# A minibinder on the strands of a pyridoxamine 5'-phosphate oxidase family protein

The surface this binder covers is made mostly of beta strands, including one at the target's N-terminus, with a few loop residues alongside. It mixes hydrophobic patches with charged side chains. The target is a pyridoxamine 5'-phosphate oxidase family protein from Actinomycetota, possibly a single domain of it, and the binder is an 82-residue miniprotein.

Target: MTVQTWLVDLSGDECARLLEAAVVGRLGVVIQGRPEIFPVSHVYDAESGSVAFPTGGHTKIHAALEWPWVAYEIDGLDESAETAWSVQVVGRAEEITDLELIERLSRLRAERVRWISGESVRWLRIVAVKVSGRRIQAVSPE

Starting binder: HSDEDDEENKRRLAAIFASMAAVLEAYENGEMTPDQAFIALGYYLRAWLDLAEEIGGLVDLTEDQLEVLREYARFLKEIAAQ

This is the structural model for those sequences.
Amino acid sequence: MTVQTWLVDLSGDECARLLEAAVVGRLGVVIQGRPEIFPVSHVYDAESGSVAFPTGGHTKIHAALEWPWVAYEIDGLDESAETAWSVQVVGRAEEITDLELIERLSRLRAERVRWISGESVRWLRIVAVKVSGRRIQAVSPE
Amino acid sequence: HSDEDDEENKRRLAAIFASMAAVLEAYENGEMTPDQAFIALGYYLRAWLDLAEEIGGLVDLTEDQLEVLREYARFLKEIAAQ
Repeated sequence: MTVQTWLVDLSGDECARLLEAAVVGRLGVVIQGRPEIFPVSHVYDAESGSVAFPTGGHTKIHAALEWPWVAYEIDGLDESAETAWSVQVVGRAEEITDLELIERLSRLRAERVRWISGESVRWLRIVAVKVSGRRIQAVSPE
Repeated sequence: HSDEDDEENKRRLAAIFASMAAVLEAYENGEMTPDQAFIALGYYLRAWLDLAEEIGGLVDLTEDQLEVLREYARFLKEIAAQ
């Protein structure tokens, strides 16, 4: 027995809601001309519409500041696996230097993820150039 | 679509889902870390969405393929709880 599925594009508002709800994604970065992908946990800053994440001082992720074009992707499925979705953000990475913002983002992240470095933490954000998303869902005949 | 195109699309879909299943099995067997599995599964989910888009948005899934998606959903829930 098979189940039909269909694909829809997500609106910008739906992409934002999914970015805000998700806690982990995949960051694509160019390092010395070669792409690498890192899992990161992010915070979505609704005021700026930016994905932000701490680096923990890891030099590989800081390479994004030298080659600042990045992609960030999240995905998810509901518990029945009747819908699946993916959201991609393409943009430029930059370091956050506003201490008040860093404190707010750090508190939001601490509420959502348990693995937090006790070291001094630098933060990056993605200034989005394109945000896009797709959802595929199953339909039952009849 | 022609019958040849339909069979080719079924083969492409089956390859994507077989790859997802293999990643999930490797993770469950301790052969892949959570990070490795997370990255690999994301690649194959995107491949599925790309194929669906290429063929006009309608893709039939078998019950075995639906079970792979349910297993992926459980994996994502597990990762988020860490």

The binder lays its second and third helices against this surface, and a short strand between them pairs with the target's N-terminal strand. All structures and binding changes here are computed, and none is measured. Each design makes one swap in the working design, the best so far, and is compared with it.

## The two helices and the strand between them

Grafting Y43F onto the starting binder improves its predicted grip on the target. Binder position 43 lies in the second helix and holds no steady contact with the target as either tyrosine or phenylalanine, so the contacts do not explain the gain. Removing the hydroxyl may suit the binder's own packing. Y43F enters the working design.

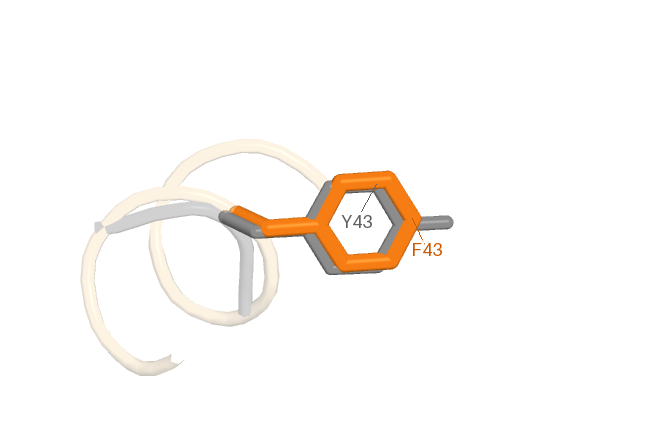
Y43F, with no target residue near enough to draw; close-ups show the old side chain in gray, the new one in orange and target residues in blue. These views use one predicted model apiece and draw its polar contacts as dashes; some don't hold up in repeat predictions, and the text doesn't count them.

With L61F, predicted binding comes out far weaker than for the working design. In the binder's strand, L61 makes a backbone hydrogen bond to target V3 and rests against target T5. Phenylalanine keeps both and also leans on V3, while binder I39 and L49 pick up contacts with target P39 and S86. The added contact brings no benefit, perhaps because the rigid ring crowds the junction of strand and helices. L61 stays.

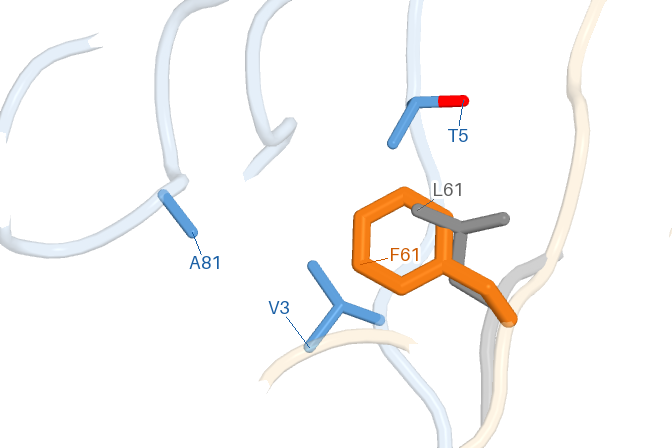
L61F beside target V3, T5 and A81.

Adding R70V to the binder should make binding much weaker. From the third helix, the long arginine reaches target A81, whereas valine has no lasting contact. Binder R46 also loses its salt bridge to target E73, although binder E63 now touches target M1. Valine is short and branched close to the backbone, so both lost reach and a less stable helix may contribute. R70 is kept.

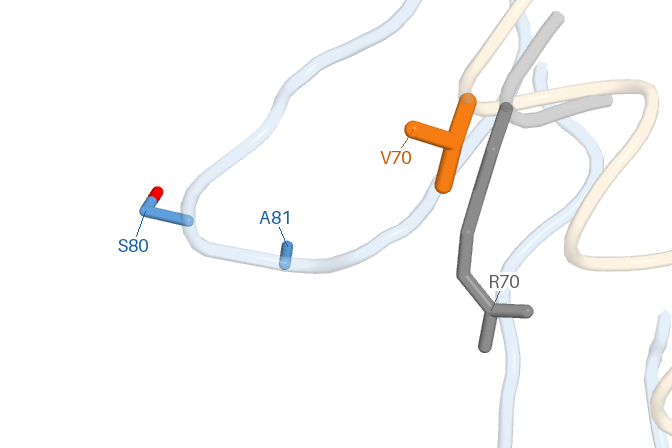
R70V near target S80 and A81.

## The face of the second helix

Grafting G42L onto the working design sharply loosens its modelled grip. Binder G42 only grazes target R26, E73 and D75, and with leucine there the binder has no reliably predicted placement. The likely reading is that glycine lets the helix lie close to this charged patch, leaving no room for a large hydrophobic side chain. Glycine remains.

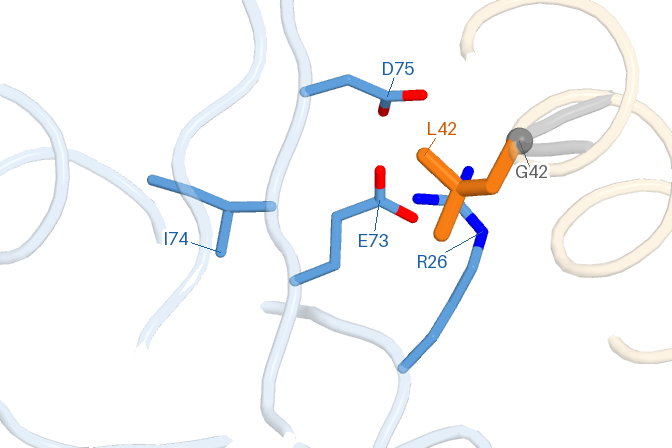
G42L, laid onto the earlier design's pose, with target R26, E73, I74 and D75.

With D50Y, computed binding comes out far below that of the working design. Binder D50 forms a salt bridge with target R134. Tyrosine has no charge to offer and finds no steady partner, and neighbouring binder L49 also loses touch with R134. New packing of binder I39 on target P39 and binder R46 on target E73 does not compensate. The charge pair appears to matter, and D50 stays.

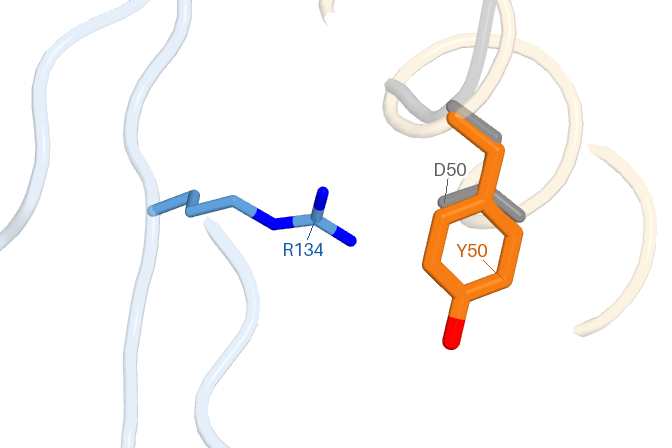
D50Y next to target R134.

Adding D35E to the binder should make little difference to binding. Near the start of the second helix, aspartate and glutamate both rest against target P39. The charge is the same, and the site seems to accept the extra methylene without using it. The working design keeps D35.

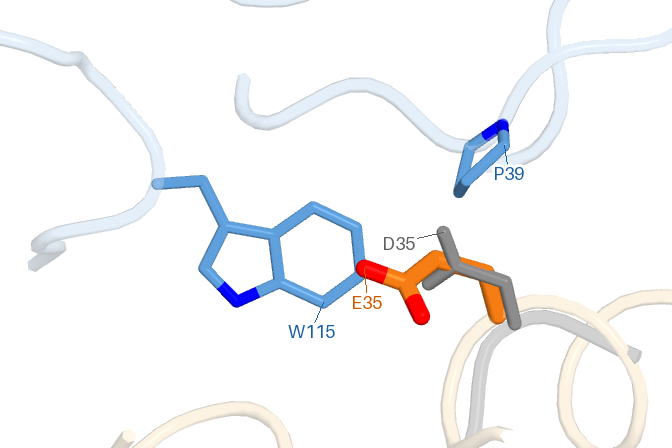
D35E with target P39 and W115.

Grafting F38W onto the working design greatly weakens its predicted hold. Binder F38 covers target V24, G25, R26 and P39 and makes a hydrogen bond to R26 that involves the backbone. Tryptophan preserves all of this, but contacts shift along the helix. Binder I39 moves from target I37 to P39, binder R46 trades its salt bridge with target E73 for a hydrogen bond to Q88, and binder L49 leaves target R134. The larger ring may be changing how the helix sits. F38 is retained.

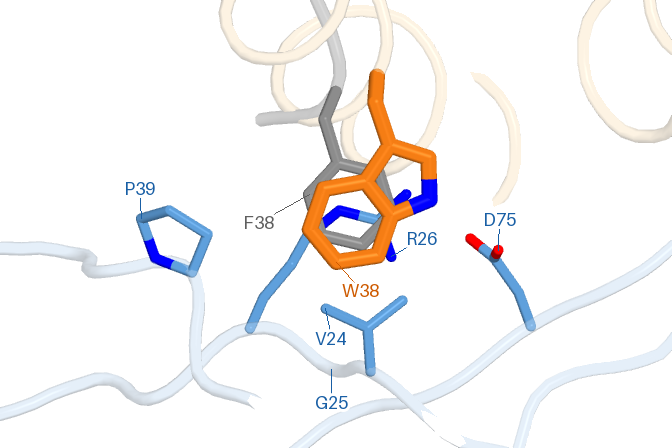
F38W against target V24, G25, R26, P39 and D75.

With L41A, predicted binding comes out far weaker. Binder L41 merely brushes target R26, yet the alanine design cannot be placed on the target with confidence. So large an effect from so marginal a contact suggests that leucine supports the binder's own fold at the interface. The swap is dropped.

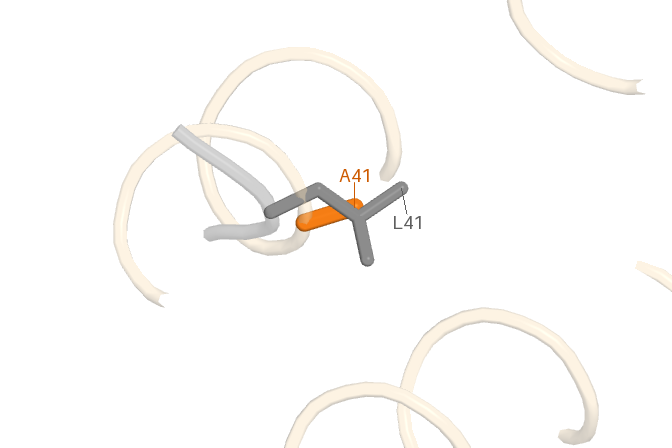
L41A, with no target residue close enough to be shown.

Adding L41I to the binder should make binding weaker. Isoleucine has the same faint contact with target R26. Binder L49 and L76 lose their packing on target R134 and G76, while binder I39 and Y72 gain packing on target P39 and D75. Taken with the alanine design, this suggests that position 41 needs leucine's shape as well as its bulk, since isoleucine is the same size but branches nearer the backbone. L41 stays.

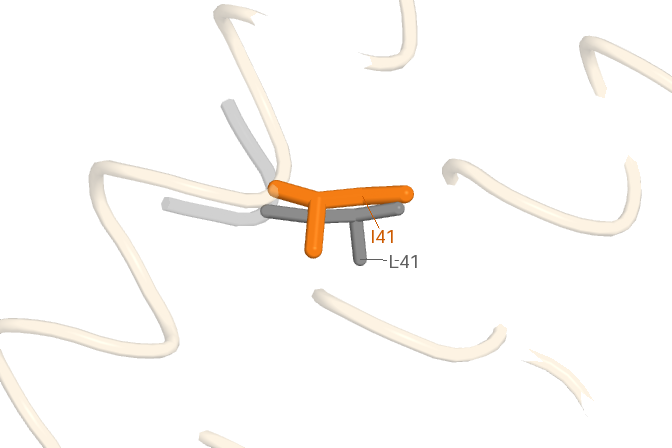
L41I, with no target residue within drawing range.

## Around the target's R26, D75 and R134

Grafting Y72D onto the working design loosens its computed grip severely. In the third helix, Y72 hydrogen-bonds to target R26 and D75 and lies against target L77. Aspartate keeps only the L77 contact. Elsewhere, among other shifts, binder L49 leaves target R134, and binder L69 replaces R70 against target A81. Aspartate is probably too short to reach R26, and it brings a negative charge toward D75. The swap is set aside.

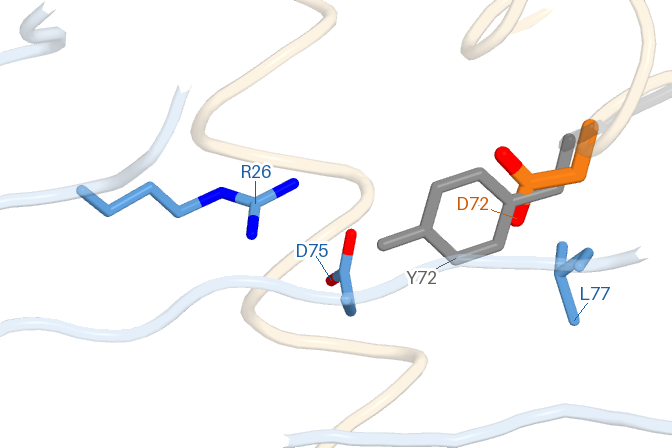
Y72D with target R26, D75 and L77.

With Y72F, modelled binding comes out weaker than for the working design. The ring still lies on target L77, but the hydrogen bonds to target R26 and D75 disappear with the hydroxyl. Binder R46 gains a hydrogen bond to target Q88. The loss is smaller than with aspartate, which suggests that ring and hydroxyl each contribute. Y72 remains.

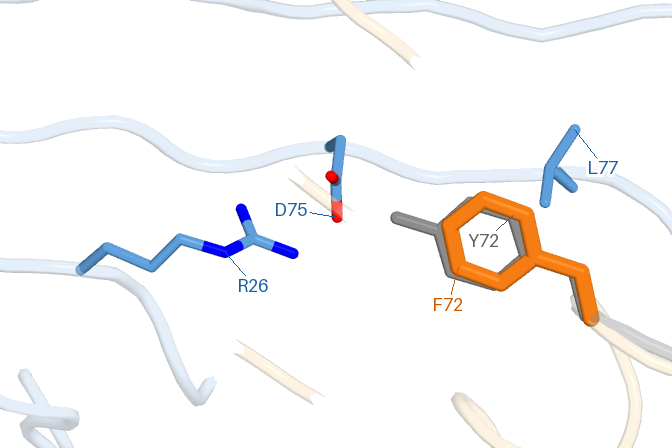
Y72F among target R26, D75 and L77.

Adding D50W to the binder should make binding much weaker. Like tyrosine, tryptophan gives up the salt bridge to target R134 and makes no stable contact in return. Binder L49 again loses R134, and binder V59 loses a backbone hydrogen bond to target T5. A new salt bridge from binder R70 to target E82 does not offset this, nor does the end of a close approach between the like charges of binder R46 and target R134. Both aromatic swaps point to a need for the acid, so D50 is kept.

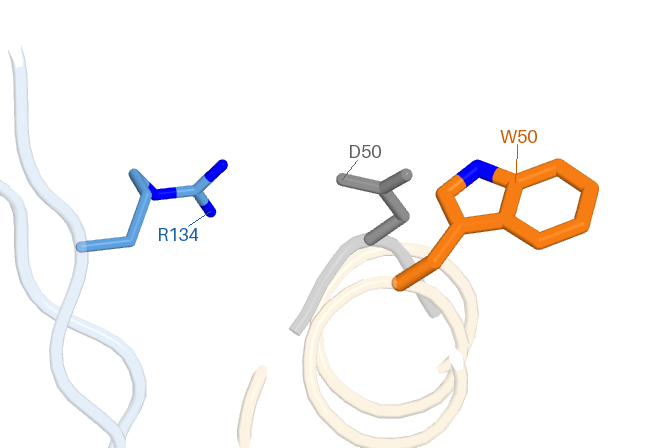
D50W beside target R134.

## The paired strand and the binder's C-terminal end

Grafting L58R onto the working design strengthens its predicted grip. In the binder's strand, leucine lies against target Q4 and W6. Arginine keeps both contacts and adds a hydrogen bond to Q4, and binder I39 gains contact with target P39. A long side chain with a polar tip plausibly suits this spot, though the comparison does not establish that the hydrogen bond causes the gain. L58R is carried forward with Y43F.

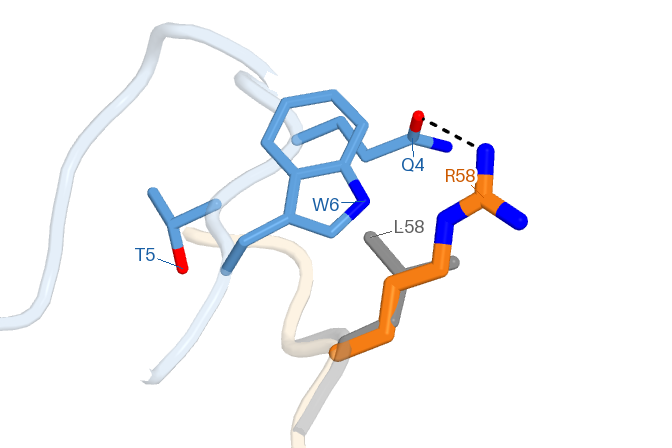
L58R alongside target Q4, T5 and W6.

With K77R, predicted binding comes out about equal to the working design. Late in the third helix, binder K77 forms a salt bridge with target E79, whereas arginine hardly reaches that residue. The bridge seems to add little, as is common for charge pairs exposed to water. K77 stays.

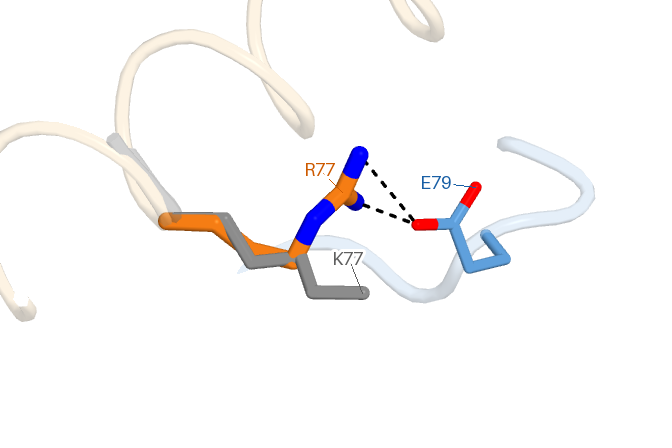
K77R near target E79.

Adding I79Y to the binder should make binding tighter. Isoleucine and tyrosine at this position near the end of the third helix both pack against target V24, and with tyrosine, binder L76 also settles against target D75. The broader ring may cover the V24 patch more fully or adjust how the helix ends on the target. I79Y joins Y43F and L58R in the working design.

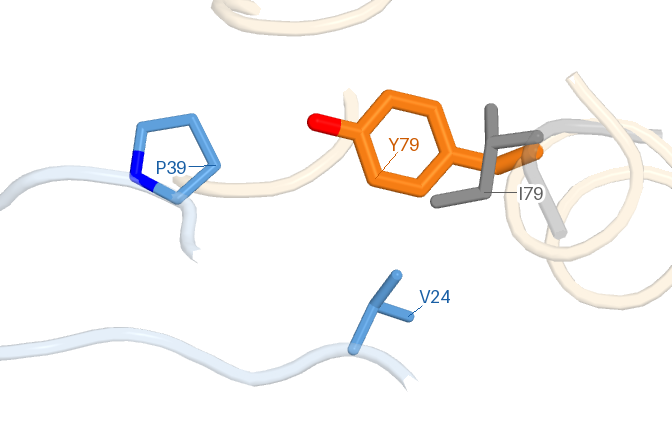
I79Y with target V24 and P39.

## The second helix and the adjoining strand

Grafting A52V onto the working design leaves its modelled grip essentially unchanged. Toward the end of the second helix, alanine touches target L7, while valine touches target I136 instead. Binder R58 also loses its packing on target Q4. One small hydrophobic contact appears to substitute for another, and A52 is retained.

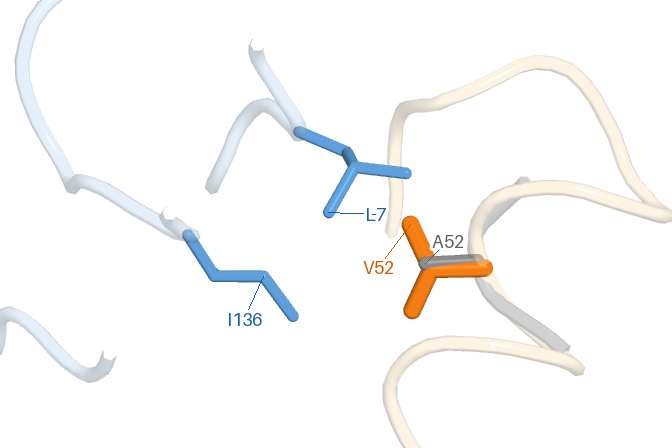
A52V between target L7 and I136.

With R58V, computed binding comes out about level with the working design. Valine still packs on target Q4 but loses the hydrogen bond to it and the contact with target W6, while binder L66 gains contact with target A81. That hydrogen bond therefore looks dispensable. Valine's preference for strands may compensate, but the contacts do not settle why both residues do well here. R58 stays.

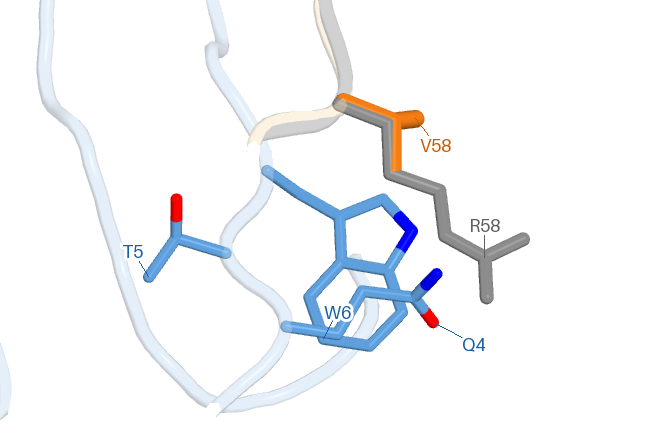
R58V alongside target Q4, T5 and W6.

Adding F38W to the binder, which now also carries L58R and I79Y, should make binding weaker. Tryptophan again keeps phenylalanine's contacts with target V24, G25, R26 and P39. This time binder Y72 loses its hydrogen bond to target D75, and binder L69 and R58 lose their packing on target L77 and Q4. The penalty is smaller than before, but in both backgrounds the larger ring appears to unsettle other contacts. F38 is kept.

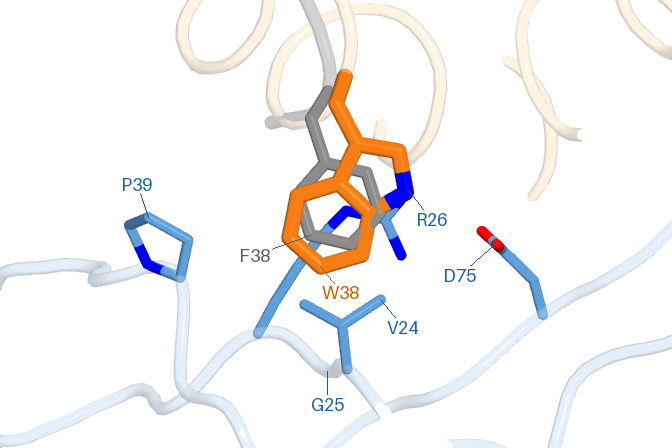
F38W in the updated working design, with target V24, G25, R26, P39 and D75.

## What the target asks of a binder

The best design is the starting binder with Y43F+L58R+I79Y. It is predicted to bind far better than the start, and its interface is modelled with confidence.

Final binder: HSDEDDEENKRRLAAIFASMAAVLEAYENGEMTPDQAFIALGFYLRAWLDLAEEIGGRVDLTEDQLEVLREYARFLKEYAAQ

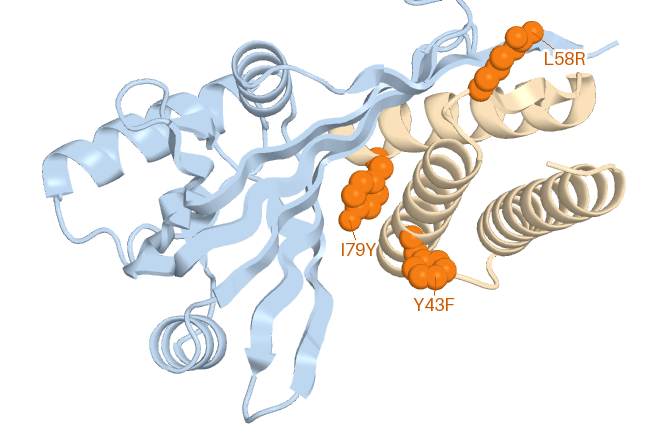
The final complex, with the target in pale blue, the binder in pale orange and the side chains that differ from the start as orange spheres.

The predictions favor a closely fitted second helix. Binder position 38 is best as phenylalanine over target V24, G25, R26 and P39, with leucine at 41, glycine at 42 and phenylalanine at 43. Aspartate at 50 supplies the charge that meets target R134. Binder W48, L49 and E53 also engage the region around target R134 and I136, though no swap tests them.

Along the target's N-terminal strand, the modelled interface relies on backbone pairing through binder G57, V59 and L61, with leucine favored at 61 and arginine or valine at 58. In the third helix, the predictions favor arginine at 70, tyrosine at 72 with its ring on target L77 and its hydroxyl toward D75, and tyrosine at 79 against target V24. Positions 35, 52 and 77 tolerate the conservative swaps tried.

The predictions argue against extra bulk at binder positions 38, 42 and 61, shrinking or rebranching L41, valine at 70, aromatics in place of D50, and removing the hydroxyl or ring of Y72.